The target is a type II toxin-antitoxin system death-on-curing family toxin from Plesiomonas shigelloides.

Target sequence: MIYLEKDEIVKVNNQVTGHAVIINAGALDNAVEGPQRTFSGHEIYPTLPGKVYALALPIAQNHPFADGNKRTATISVNQFLQLNGHFVSQDDQAILIDNINNLADENPIEEDDFIEAVGDIIQPNGV

Starting binder: MKKKLLAKLLKKAEKKGGSEDEIEDLKFAFKELPKNQKLVQKLNKELRAKFSSSSSKGKTPDEQKKIKEKVLELMDENIKYWIKILDFF

Structure prediction before any mutation:
Amino acid sequence: MIYLEKDEIVKVNNQVTGHAVIINAGALDNAVEGPQRTFSGHEIYPTLPGKVYALALPIAQNHPFADGNKRTATISVNQFLQLNGHFVSQDDQAILIDNINNLADENPIEEDDFIEAVGDIIQPNGV
Amino acid sequence: MKKKLLAKLLKKAEKKGGSEDEIEDLKFAFKELPKNQKLVQKLNKELRAKFSSSSSKGKTPDEQKKIKEKVLELMDENIKYWIKILDFF
């Protein structure tokens, strides 16, 4: 697995907003650390869709940035997938974007439902 | 139109009273984004093949860093197209 670093997520937000401002450093740390977090030597999120959830949730819901959190989450998820030899088709991007945006809603999609929806649309790169 | 997402985004742009320039930018982004994504996929595959060892199943930290930097450099060209699409969500 190839994981995103803090500065790479900040760079995305800076390009989206023109001026990145971190207002919740803990949420940003969770987005960086969550996809690779372990408990007793076992990954909490062992699957790629689970790692997408762990990356997207802190950015979309807990707002590490002053602005552009949802857009940053979507772009960072697509970067993370492509780094790991996967992608979401152009037509399925609406499903991904809607599920990521829903993480910021008052009654967000449940973890298992998000992971299932994302798992259904992730494709491995061709040969 | 057979592309469902583009049709939805064009309708949203019309409802917001989007200018002719904004509509053309959206169509251009929709045309260019898949081209860049295919280049990223090809680059990633070529880099992974180049840094693979017959005696190793994994990549070293230095090899992973080089792949990451090259892939992200190419994907940075995509962000301008992502911004155009995401404005309608």

Every structure and binding outcome here is a computer prediction, not a measurement.

Problem. The template, meaning the best binder so far, is initially the starting design. What happens with L5I in its first helix and P34A in its second?

Solution. Predicted binding is about the same. Binder residue 5 trades the target's A94 for D91, while A34 only grazes the target's Q90, where proline rests. Neither replacement is kept.

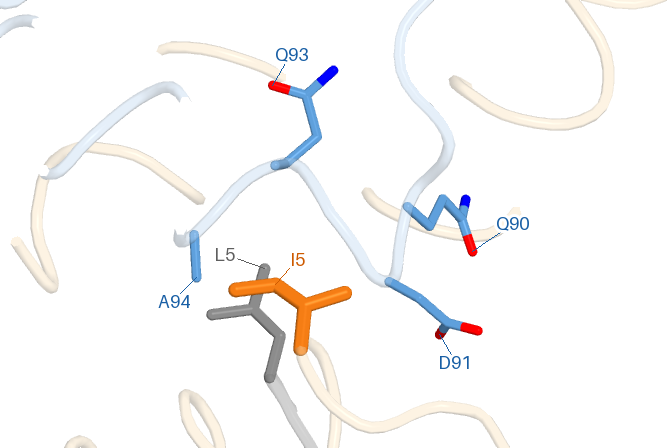
L5I near target Q90, D91, Q93 and A94, with the old side chain gray, the new one orange and target residues blue. The close-ups each come from a single predicted structure, whose polar contacts are dashed; the discussion ignores those that don't recur across predictions.

Problem. How does a candidate with Q37P, N44I, K68L and I79M fare?

Solution. Predicted affinity falls sharply, and no reliable pose emerges. Proline may disrupt the second helix, and leucine cannot make K68's salt bridges to the target's E5 and E8, but the four effects cannot be separated. The template stands.

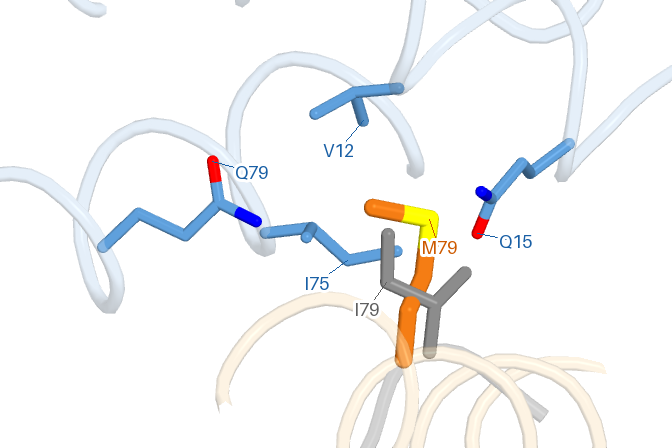
I79M with target V12, Q15, I75 and Q79.

Problem. What does N44E do alone, in the second helix?

Solution. Predicted affinity hardly moves. Glutamate gives up N44's hydrogen bond to the backbone of target Q82, while binder Q37 gains one to that residue, perhaps compensating. The candidate is set aside.

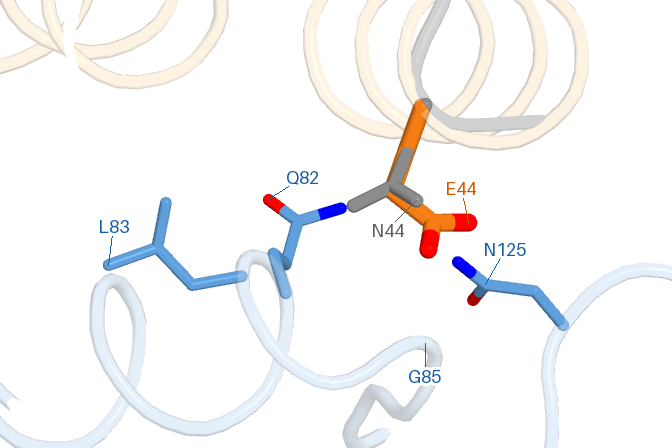
N44E beside target Q82, L83, G85 and N125.

Problem. What follows from N78Y in the binder's third helix?

Solution. Predicted binding is stronger, and this becomes the template. Neither side chain steadily touches the target, so any effect is presumably indirect. Elsewhere, binder Q37 and D76 gain hydrogen bonds to the target's V88 backbone and Q79, respectively.

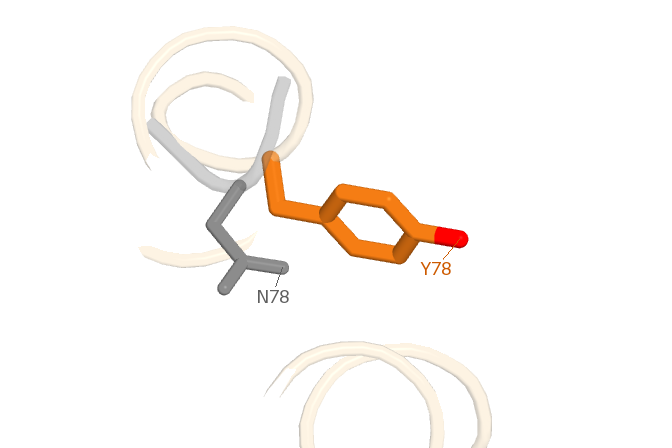
N78Y, with no target residue close enough to draw.

Problem. How does F89N, at the binder's tail, affect binding?

Solution. It is predicted to be far weaker. Phenylalanine lies against the target's A94, I97 and D98, whereas asparagine reaches only I97. The pose shifts and binder F30 loses target Q90, suggesting that a large ring anchors this end. F89 stays.

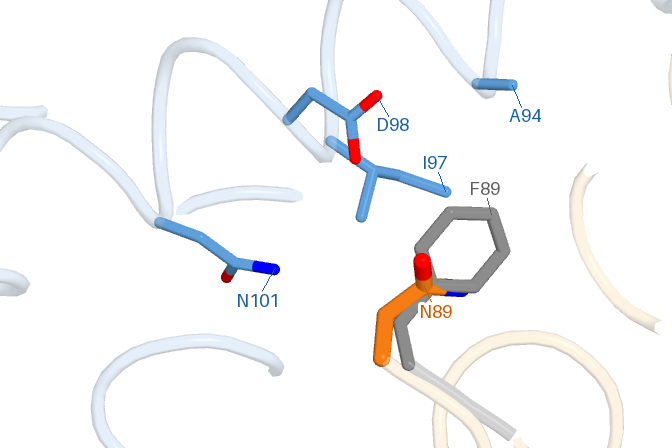
F89N with target A94, I97, D98 and N101.

Problem. What comes of pairing K4P and L5F in the first helix?

Solution. Predicted affinity holds level, so neither is adopted. Binder residue 4 makes no lasting contact in either form. F5 extends leucine's contacts with target Q90 and A94 to D91, Q93 and I97, but binder F89 loses A94.

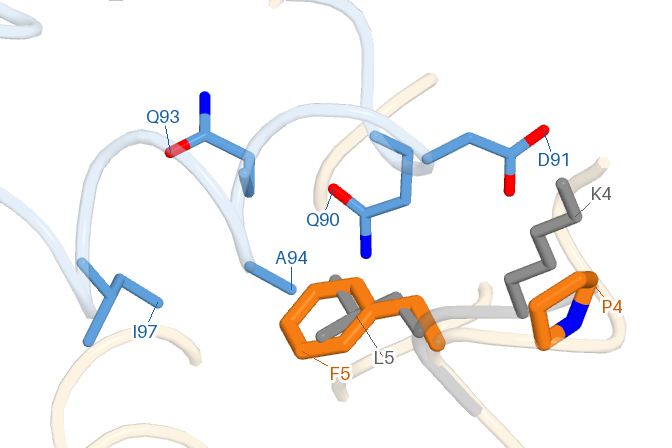
L5F and K4P, shown with target Q90, D91, Q93, A94 and I97.

Problem. What about Q41E, K45L, L86G and D87K together?

Solution. Predicted affinity falls steeply, and the candidate is dropped. Glycine gives up L86's packing against the target's R71, T74, I75 and I97, and lysine removes D87's salt bridge to R71. In the second helix, E41 loses target N125 and L45 loses a hydrogen bond to the V127 backbone. Any of these may contribute.

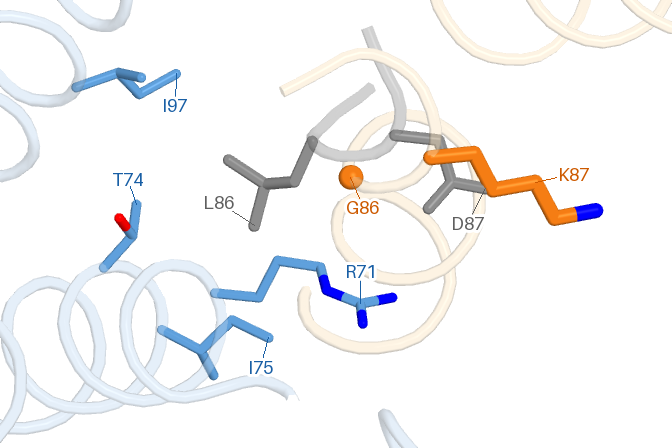
L86G and D87K with target R71, T74, I75 and I97.

Problem. What happens when L5F is combined with N44Y?

Solution. Predicted affinity rises, and both enter the template. F5 sits against the target's D91, Q93 and A94, with a backbone hydrogen bond to D91. Y44 exchanges the bond to target Q82 for packing across L83, N84 and G85. L5F brings no gain alongside K4P, which hints at tyrosine, though neither is tested alone here.

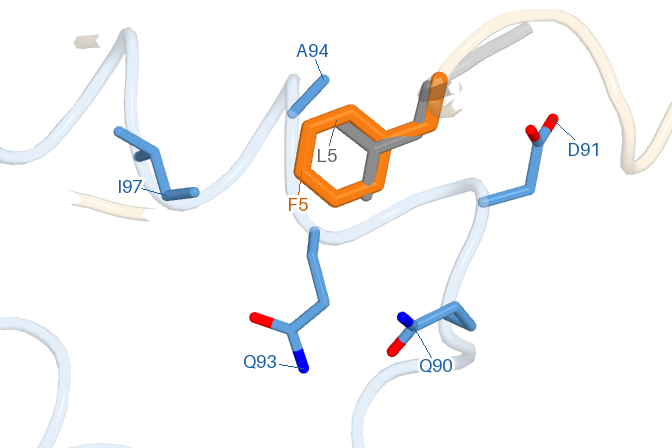
L5F with target Q90, D91, Q93, A94 and I97.

Problem. Next along the second helix, what does K45N do?

Solution. The candidate is predicted to bind more strongly and takes over as the template. Lysine merely brushes target V127, whereas asparagine hydrogen-bonds to N125 and the G126 backbone. Its short amide seems well matched to this loop.

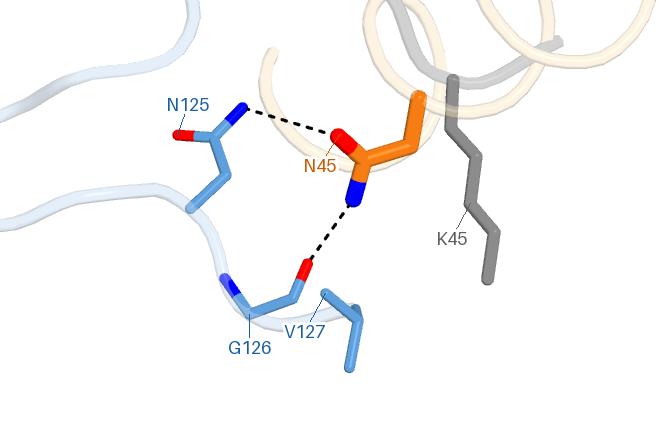
K45N beside target N125, G126 and V127.

Problem. How do M75Q and I79V play out in the third helix?

Solution. Predicted binding is much weaker, so both are discarded. Q75 hydrogen-bonds to target Q82 where methionine packs against it, and the shorter V79 keeps target Q15 but loses I75. Reduced nonpolar contact is a plausible cause, though either replacement could be responsible.

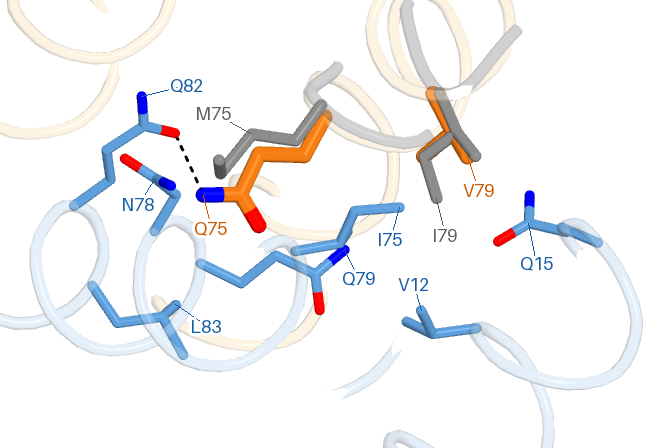
M75Q and I79V among target V12, Q15, I75, N78, Q79, Q82 and L83.

Problem. What is the effect of L72Q in the same helix?

Solution. There is a large fall in predicted affinity. Glutamine still meets the target's E8 and L83 but loses Q79, and binder Q37 and N45 each lose a hydrogen bond. A polar amide probably suits the surface beside L83 poorly. Leucine remains.

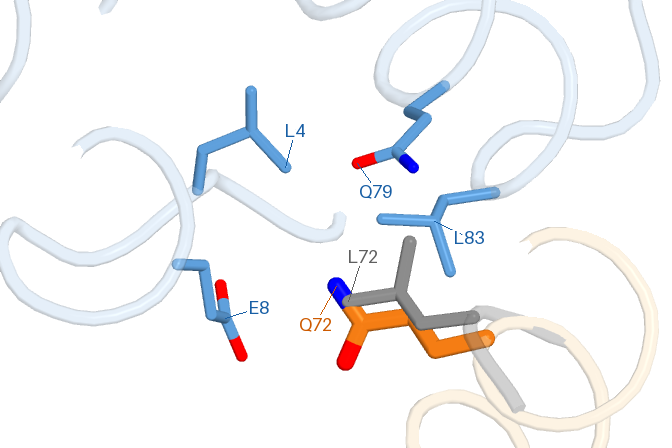
L72Q with target L4, E8, Q79 and L83.

Problem. Back in the second helix, how does Y44Q compare?

Solution. Predicted binding is far weaker, and Y44 is retained. Glutamine hydrogen-bonds to the backbone of target Q82 and L83, but the ring's packing across L83, N84 and G85 disappears, as does binder N45's bond to N125. Broad packing appears to be worth more here than those new bonds.

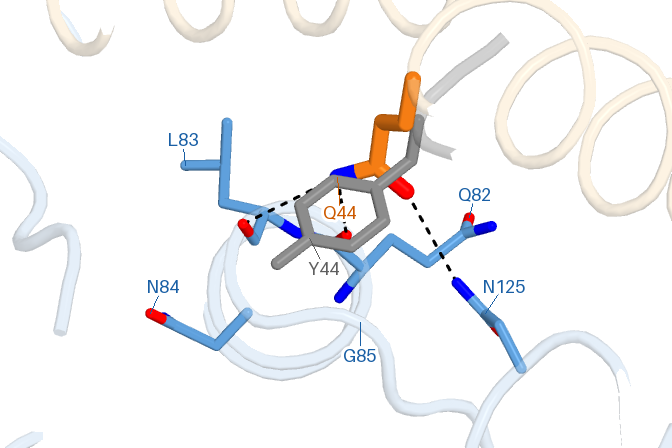
Y44Q with target Q82, L83, N84, G85 and N125.

Problem. What does the charge reversal K68E do in the third helix?

Solution. Predicted affinity plunges, leaving no trustworthy pose. The template's lysine pairs with the target's E5 and E8, bonds to the Y3 backbone and lies against I2 and L83. Glutamate would likely be repelled by those acids, and the earlier candidate containing K68L also lacks this positive charge. Lysine stays.

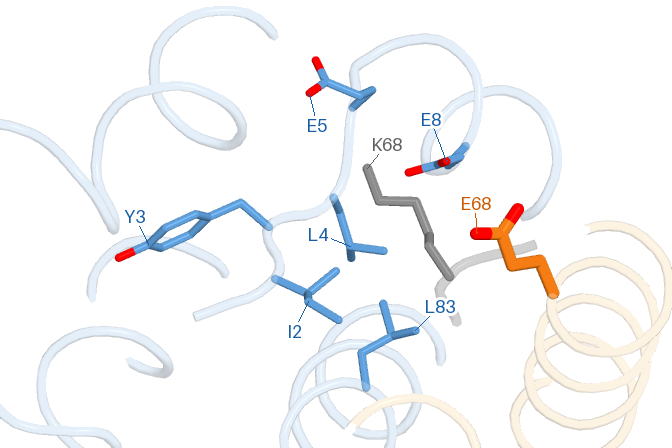
K68E, laid onto the template's pose, with target I2, Y3, L4, E5, E8 and L83.

Problem. Farther along that helix, what comes of D76M?

Solution. Predicted binding is essentially unchanged, and so is the template. Methionine packs against target K11 in place of aspartate's salt bridge, and binder M75 and I79 pick up target N78 and V12. The added packing may offset the lost charge pair.

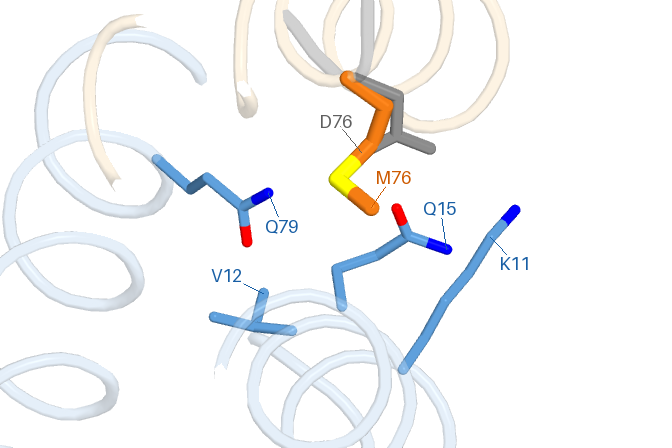
D76M near target K11, V12, Q15 and Q79.

Problem. How do V40A and N45H fare in the second helix?

Solution. Predicted affinity falls, and the pair is left behind. A40 still touches target Q82, while H45 rests on N125 without asparagine's hydrogen bonds to N125 and G126. Their loss is a likely cause, but the smaller alanine may also matter.

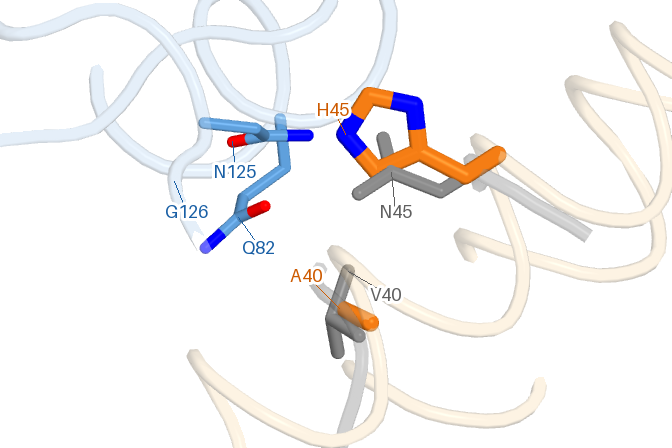
N45H and V40A with target Q82, N125 and G126.

Problem. What results from K8M, L33A, W82M and F89W, spread from the first helix to the tail?

Solution. Predicted binding is stronger, and all four are kept. W89 covers the target's A94, I97 and D98 and hydrogen-bonds to D98, where this template's F89 meets only I97. M8 gives up a salt bridge to D98, and residue 33 remains marginal to the interface. M82 loses tryptophan's packing on target I75, N78 and Q93, while binder Y78 now bonds to target N78. No single replacement can take the credit.

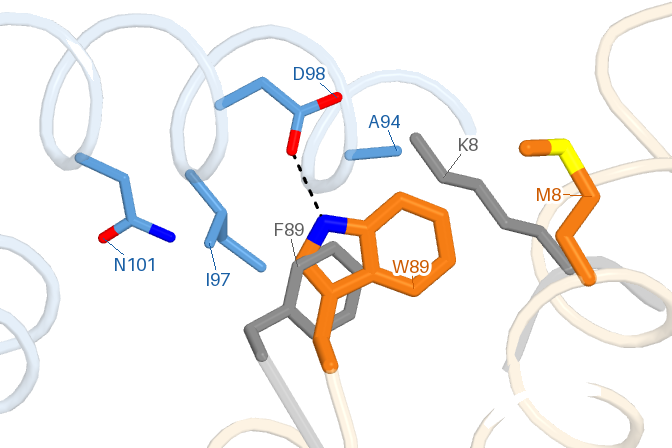
F89W and K8M with target A94, I97, D98 and N101.

This last candidate is the best overall, with a confidently modelled interface and far stronger predicted binding than the start. It carries L5F, K8M, L33A, N44Y, K45N, N78Y, W82M and F89W.

Final binder: MKKKFLAMLLKKAEKKGGSEDEIEDLKFAFKEAPKNQKLVQKLYNELRAKFSSSSSKGKTPDEQKKIKEKVLELMDEYIKYMIKILDFW

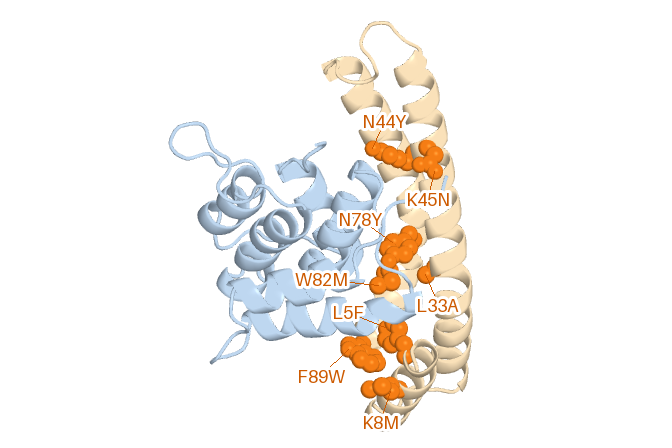
The final complex, with the target pale blue, the binder pale orange and side chains that differ from the start as orange spheres.

Against this target, the predictions favor lysine at binder position 68, facing the acidic E5 and E8, and leucine at 72, beside target L83. They favor tyrosine at 44 over the target's L83 to G85, asparagine at 45 for N125 and G126, and a large aromatic at 89 against A94, I97 and D98. Tyrosine at 78 also helps, perhaps indirectly at first.

With evidence only from combined replacements, they support keeping the binder's nonpolar M75, I79 and L86 along the target helix that runs from R71 to L83, and the acidic D87 opposite R71. Binder positions 5 and 76 look more tolerant. The changes to avoid are a negative charge at 68 and an amide in place of the packing side chains at 44, 72 or 89, even when it offers new hydrogen bonds.